# Mutations in a nanobody directed at a sigma factor 70 region 4 domain

A surface that mixes hydrophobic side chains with carboxylates poses two problems for a binder: covering the nonpolar groups closely, and approaching the charges without leaving them buried and unpaired. The site considered here, on an RNA polymerase sigma factor 70 region 4 type 2 domain-containing protein from an Actinomycetes bacterium, is such a surface. All structures and binding effects below are predictions, not laboratory measurements.

Target sequence: MVDALWRAIDRLDLDLKLAILLRDVAGFSYSEIGEILEITLPTVKWRIYKAREGVQLALARQGLTPATDDEQAAATG

Starting nanobody: QVQLQESGGGLVQAGGSLRLSCAASGRTSGILAMGWFRQAPGTEREFVAAIIRSSGRTYYADSVKGRFTISIDKAKNTVYLQMNSLKPEDTAVYYCAAIVREASGEHQLYWGQGTQVTVSS

The predicted pose of the binder on its target:
């Protein structure tokens, strides 16, 4: 499952990818990330939230239910 | 584009030391920060250390604090990782990484090819 996380991160836009990598993989604080990337704290927070949203969406695509009930039109029975 | 070449890896006994180097070439003027990650077989790549090029400020993973020291030679665009008091748990492929502000204004992350460090007991 860890490889799926890394693949999801790789598909993010560069700015979002760097923010989530620094925050969730490397463990930097928001202020440290702002220093490293030379961006404002509000921008750091926004990028992390958007990056996490993007990762969650990518992981959800892999979790498409195989039980789409193949609803049989049983009416005719 | 930026290219990163690691060197200095090898086999060392527990308690020993190694010094890794990572030379950046290409369009290096946009480098904001350089650092090291490592990956042991069967594990995720983990952060080790980083240095901000302009300020020289350093950051370390808790697992290496007090044992590893990162430094930079700005003139050579080369970052070093001095690894002291090495433990078998430090065995991994060590990857250099660079955060670069491209001419477009976007940030990019570049990785080196990795250098093997093996610490025997």
């Amino acid at each position: 499952m860890v490889d799926a996380l890394w693949r999801a991160i790789d598909r993010l836009d560069l700015d979002l990818k760097l923010a989530i990598l620094l925050r969730d993989v490397a463990g930097f604080s928001y202020s440290e990330i702002g220093e490293i990337l030379e961006i404002t704290l509000p921008t750091v927070k926004w990028r992390i939230y958007k990056a996490r949203e993007g990762v969650q969406l990518a992981l959800a695509r892999q979790g498409l239910t195989p039980a789409t009930d193949d609803e049989q039109a049983a009416a005719t029975g | 584009q930026v290219q990163l070449q690691e060197s200095g890896g090898g086999l060392v006994q527990a308690g020993g030391s190694l010094r890794l180097s990572c030379a950046a070439s290409g369009r290096t003027s946009g480098i904001l920060a350089m650092g090291w990650f490592r990956q042991a077989p069967g594990t995720e790549r983990e952060f080790v250390a980083a240095i901000i090029r302009s300020s020289g400020r350093t950051y370390y993973a808790d697992s290496v604090k007090g044992r590893f020291t990162i430094s930079i030679d700005k003139a050579k665009n080369t970052v070093y990782l001095q690894m002291n008091s090495l433990k078998p748990e430090d065995t991994a492929v060590y990857y250099c990484a660079a955060i670069v502000r491209e001419a477009s204004g976007e940030h990019q992350l570049y990785w080196g090819q990795g250098t093997q460090v093996t610490v025997s007991s």

Numbering is sequential along each chain, without an antibody scheme. Mutations are always in the binder, and each trial is made on, and compared with, the current lead, initially the starting nanobody.

## Trial 1: I99V/L109F

Carrying I99V/L109F in CDR3, the binder is predicted to bind worse than the current lead. I99 originally rests against target L18 and L22, and L109 against target L18 and L21. Shortening one while enlarging the other may spoil the fit to these helical leucines, but the mutant has no reliable pose to inspect.

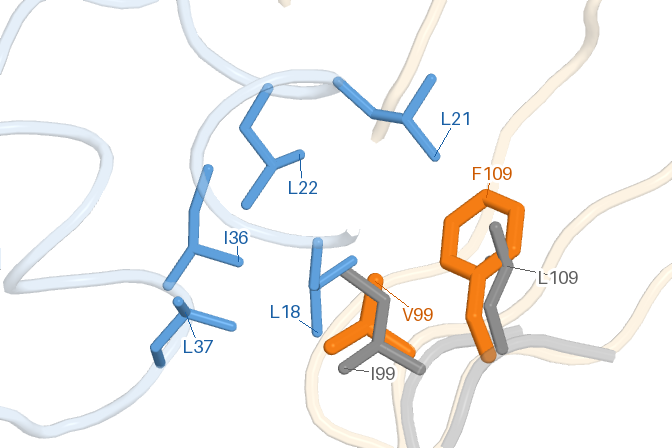
I99V/L109F near target L18, L21 and L22, with old side chains gray, new ones orange and target residues blue. In every panel, a dashed line is a polar contact in that particular model; the discussion ignores those that don't recur across predictions.

## Trial 2: L32Y

With L32Y in CDR1, the modelled complex seems far more loosely bound. The leucine contacts target L37, whereas the tyrosine variant cannot be placed with confidence. A broad, rigid ring may be difficult to accommodate here.

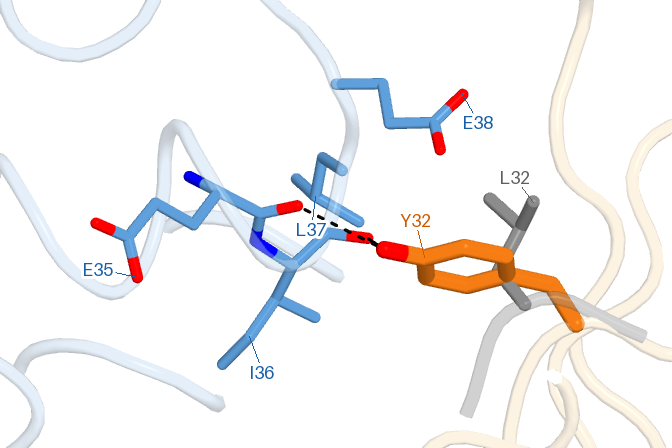
L32Y beside target E35, I36, L37 and E38.

## Trial 3: M34T/R53W/R57N/Q108D

For this binder, M34T/R53W/R57N/Q108D is predicted to be roughly binding-neutral. Positions 34 (CDR1) and 53 (CDR2) make no consistent contact before or after, and D108 (CDR3) still lies against target L14. N57 (CDR2) forfeits the arginine's salt bridge to target E35, which therefore appears dispensable. The lead stays unchanged.

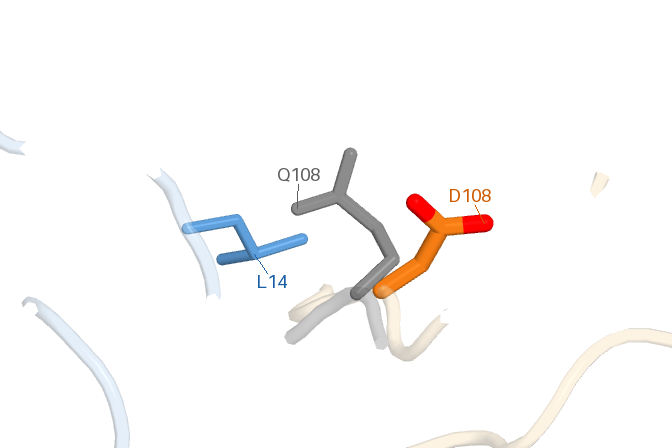
Q108D beside target L14.

## Trial 4: Q108S

Predicted affinity with Q108S is essentially unaltered. Where glutamine leans on target L14, the shorter serine only grazes target L14 and L18, suggesting that this contact contributes little. The mutation is not kept.

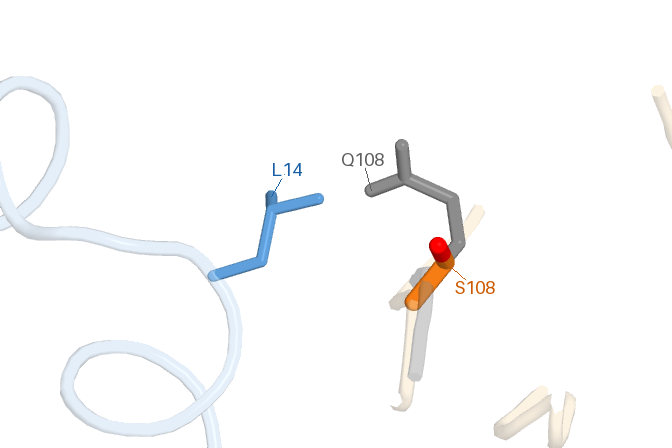
Q108S beside target L14.

## Trial 5: Y59R

Carrying Y59R in CDR2, the binder is predicted to bind better, and it becomes the current lead. Tyrosine lies against target F28 and E32. Arginine keeps the F28 contact, forms a salt bridge with E32 and hydrogen-bonds to the backbone of target G27. Its long, cationic side chain plausibly serves both loop and helix at once.

The framework also adjusts: binder F37 meets target W6, binder R45 adds a backbone hydrogen bond to W6, and binder F47 exchanges target F28 for V25. Binder L109 loses its packing on target L18.

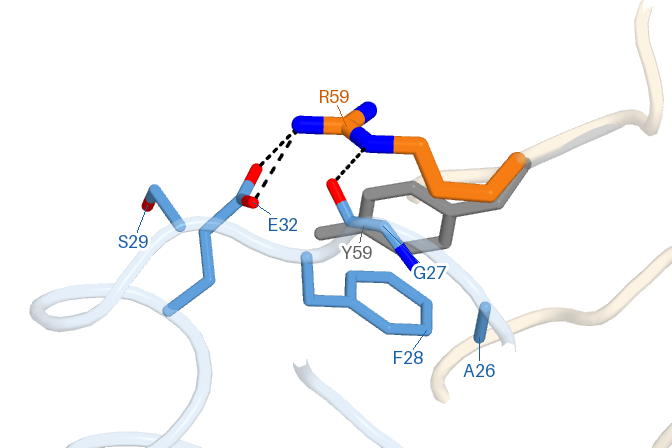
Y59R near target G27, F28 and E32, with the old binder laid onto the new pose.

## Trial 6: I52F/S55D/R101L/H107Y

With I52F/S55D/R101L/H107Y, the modelled complex seems much more loosely bound, and no dependable pose emerges. In the lead's CDR2, I52 covers target F28 and I36, while S55 has no steady partner. In CDR3, R101 pairs with target E38 and H107 contacts target L18 and L37. Added bulk, a lost salt bridge and an extra acid could each contribute.

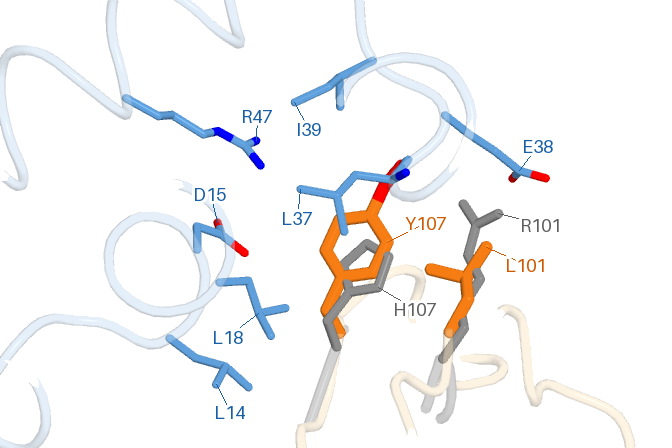
H107Y and R101L near target L14, L18, L37 and E38.

## Trial 7: L32F/I52M/R57Y/H107L

For this binder, L32F/I52M/R57Y/H107L is expected to hinder binding severely. The set removes R57, now salt-bridged to target E32, and replaces the packing residues I52 and H107. It also puts a ring at position 32, where leucine now only brushes target I36. That echoes L32Y, but without a trustworthy pose the cause remains open.

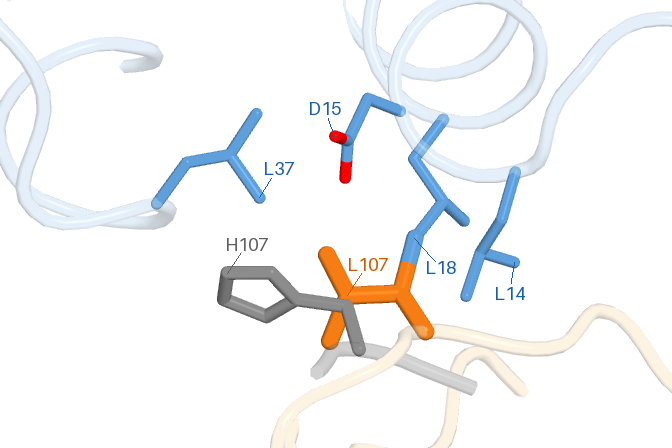
H107L near target L14, D15, L18 and L37.

## Trial 8: E106Q

Predicted affinity with E106Q in CDR3 is about the same. Neither side chain engages the target consistently, which may explain why removing the charge matters little. The lead retains glutamate.

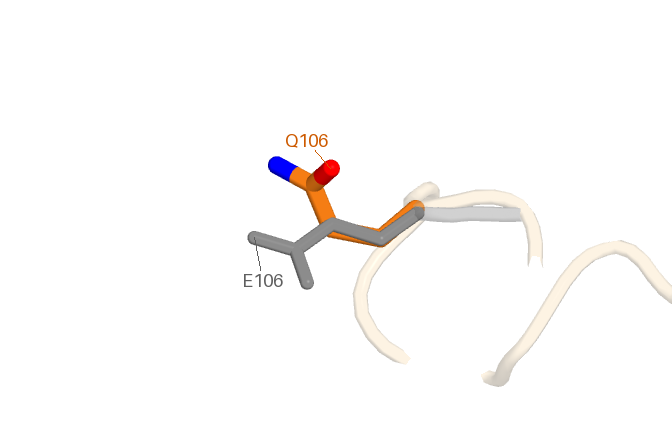
E106Q, with no target residue close enough to be drawn.

## Trial 9: L32K/I52V

Carrying L32K/I52V, the binder is predicted to bind better and takes over as the current lead. K32 replaces a marginal contact on target I36 with packing and a salt bridge to target E38, while the smaller V52 still covers target F28 and I36. Binder I99 and H107 both reach target I36, the latter by a hydrogen bond to its backbone, although H107 leaves target L18. The new charge pair is a likely contributor, but neither mutation is tested alone.

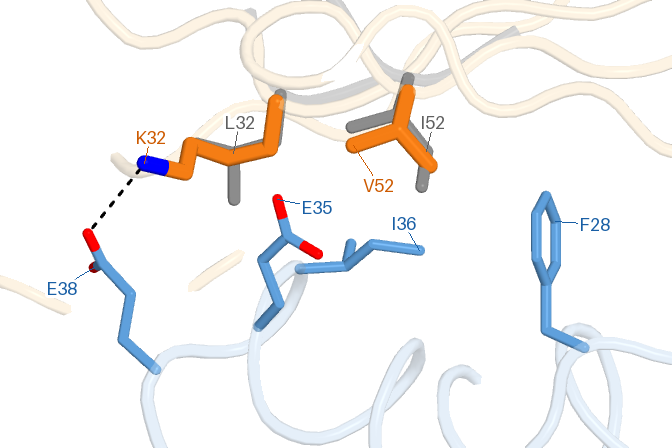
I52V and L32K near target F28, E35, I36 and E38.

## Trial 10: R59Y/Q108N

With R59Y/Q108N, the modelled complex seems more loosely bound. Y59 lies against target G27 and F28 and hydrogen-bonds to target E32, but lacks arginine's salt bridge and its bond to the G27 backbone. N108 preserves the contact with target L14, so position 59 is the likelier cause. New packing by binder K32 and V52 apparently does not compensate.

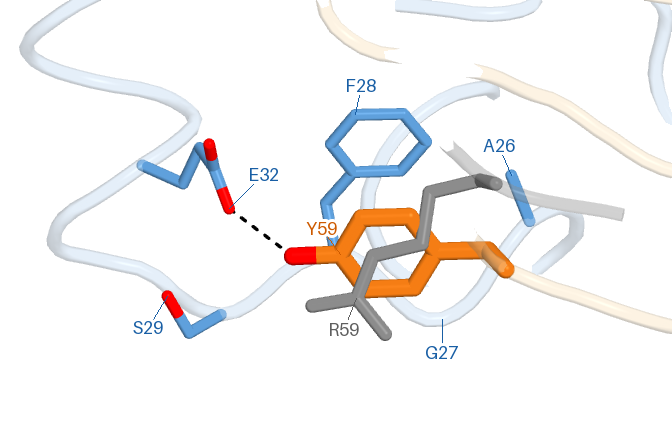
R59Y near target G27, F28 and E32.

## Trial 11: R59Y/E106Q

For this binder, R59Y/E106Q is predicted to hinder binding. Tyrosine again offers target E32 only a hydrogen bond and loses the bond to target G27. Binder V52 slips off target F28, though K32, H107 and L109 gain contacts. Q106 merely skims target D15 and was neutral alone, which points to the missing arginine.

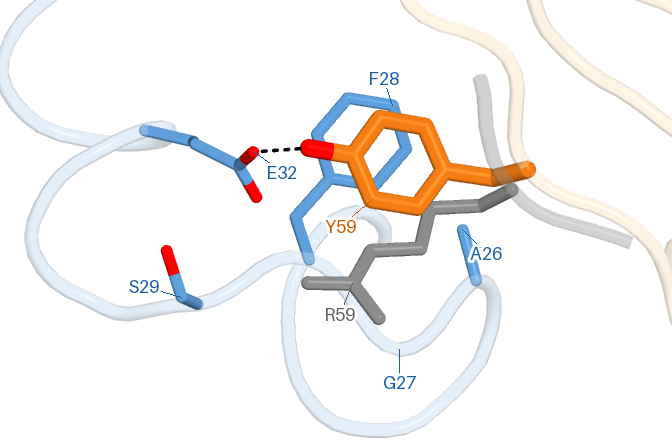
R59Y beside target A26, G27, F28 and E32.

## Trial 12: S55Y/R59Y

Predicted affinity with S55Y/R59Y is severely compromised, leaving no credible pose. R59's polar bonds are again removed, and a large ring replaces a serine that sits just within reach of target E35. The steeper decline than in the other R59Y trials suggests an added cost from Y55.

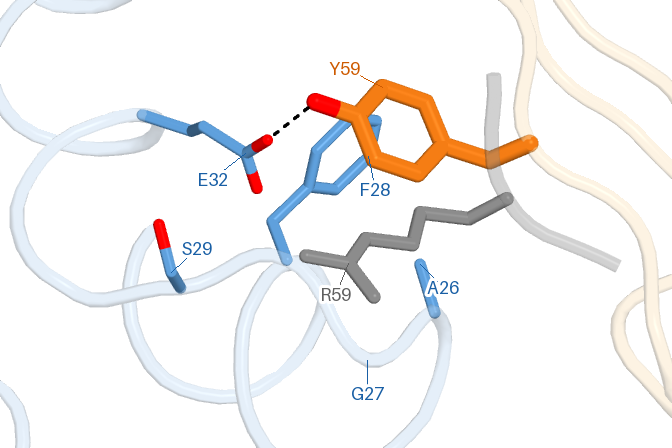
R59Y alongside target G27, F28, S29 and E32.

## Trial 13: A33V/R57N/E106Q/Q108N

Carrying A33V/R57N/E106Q/Q108N, the binder is predicted to bind better, and all four mutations enter the current lead. In CDR1, V33 packs against target I36, which alanine scarcely reaches; binder K32 joins it there as I99 withdraws. N57 trades a salt bridge for a hydrogen bond to target E32, Q106 grazes target D15, and N108 stays on target L14. Fuller coverage of I36 is a plausible explanation, though no variant isolates it.

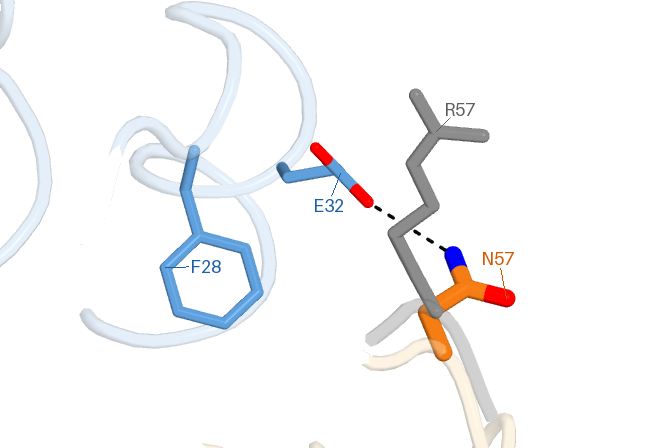
R57N near target F28 and E32.

## Trial 14: I99F/L109F

With I99F/L109F, the modelled complex seems far more loosely bound. F99 retains target L18 and L22 and adds I36 and L37, while F109 packs on target L18 and L21, which leucine only skims. Binder K32 loses target I36. These broader contacts do not explain the decline, although the rings may be straining the fit.

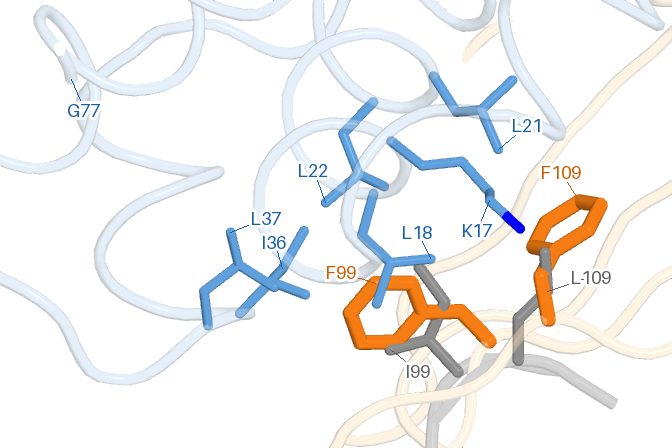
I99F/L109F among target L18, L21, L22, I36 and L37.

## Trial 15: N57S/R59S/A97Y/I99L

For this binder, N57S/R59S/A97Y/I99L is expected to hinder binding greatly, and the pose shifts. S57 and L99 keep their predecessors' partners, and position 97 in CDR3 makes no steady contact either way. S59 touches target F28 and bonds to the backbone of target A26, but loses target G27 and the E32 salt bridge. That fits the earlier losses of R59, without excluding the other mutations.

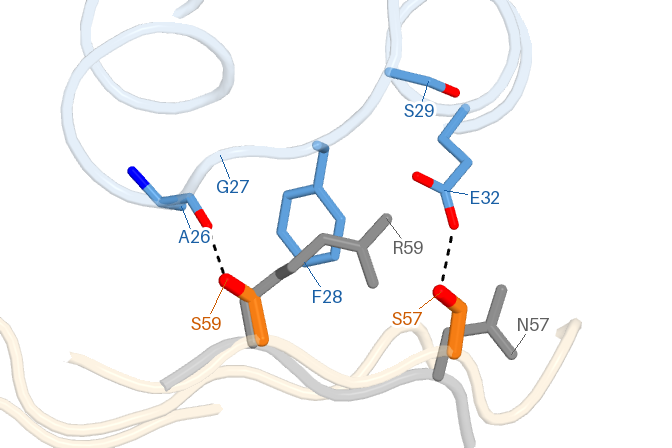
R59S and N57S near target A26, G27, F28 and E32.

## Trial 16: A50K

Predicted affinity with A50K in CDR2 is strongly compromised. Lysine contacts target F28, as alanine does, but finds no acidic partner. Binder N57 loses its bond to target E32, and R59 its packing on F28, suggesting that the long, charged side chain crowds its neighbours.

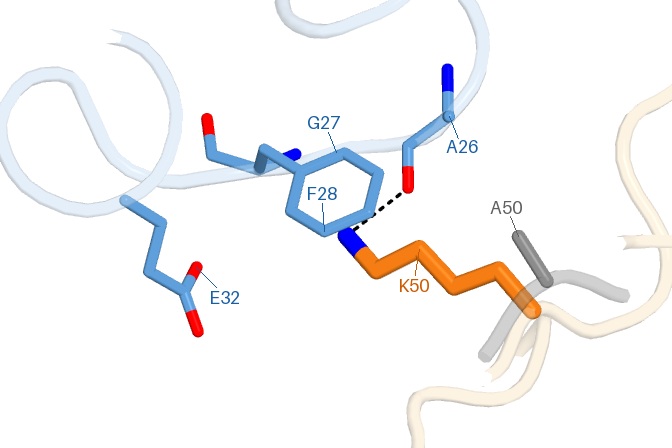
A50K near target A26, G27, F28 and E32.

## Trial 17: R101H/N108L

Carrying R101H/N108L, the binder is predicted to bind worse. H101 reduces the packing and salt bridge with target E38 to a hydrogen bond, while L108 contacts target L14 as asparagine does. Since position 108 tolerates several side chains, the lost charge pair is the likelier cause.

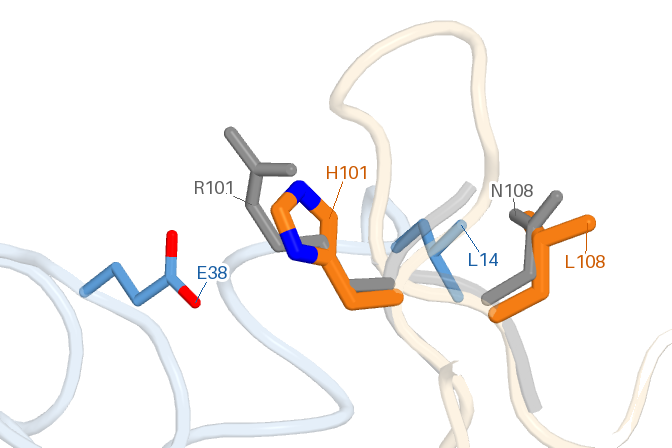
N108L and R101H beside target L14 and E38.

## The resulting design and what the target asks of a binder

The best design comes from trial 13 and carries L32K/A33V/I52V/R57N/Y59R/E106Q/Q108N. It is predicted to bind far better than the starting nanobody, with a confidently modelled interface.

Final sequence: QVQLQESGGGLVQAGGSLRLSCAASGRTSGIKVMGWFRQAPGTEREFVAAIVRSSGNTRYADSVKGRFTISIDKAKNTVYLQMNSLKPEDTAVYYCAAIVREASGQHNLYWGQGTQVTVSS

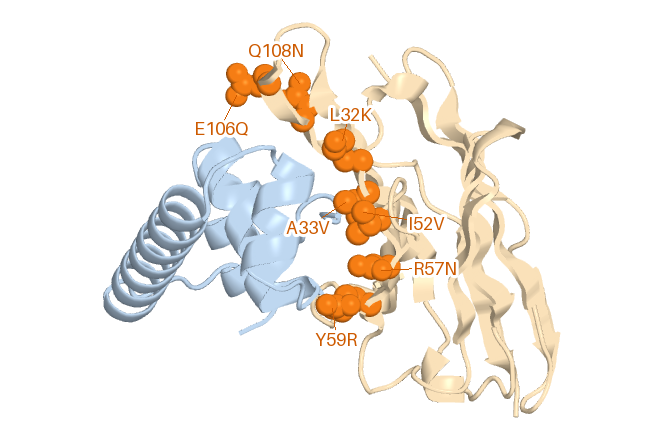
The final complex, with the target pale blue, the binder pale orange and side chains that differ from the start as orange spheres.

The predictions favor positive charges placed where they can pair. The best-supported is binder R59, which links target E32 to the G27 backbone while lying on F28. Binder K32 and R101 both pair with target E38, though their evidence comes from combined mutations. At binder position 57, a neutral hydrogen-bonding side chain suffices.

Over the nonpolar surface, the models favor compact aliphatic residues: binder V33 on target I36, A50 and V52 on target F28, and I99 on target L18 and L22. Binder H107 holds target L37 and the I36 backbone. The unmutated framework residues F37, Q39, E44, R45 and F47 together engage target V2, D3, W6, V25 and A26, while binder positions 106 and 108 appear permissive.

The predictions argue against tyrosine at binder position 32, lysine at 50, and giving up R59 or R101. New aromatic rings at 52, 55, 99, 107 and 109 also warrant caution, although each appears only alongside other mutations.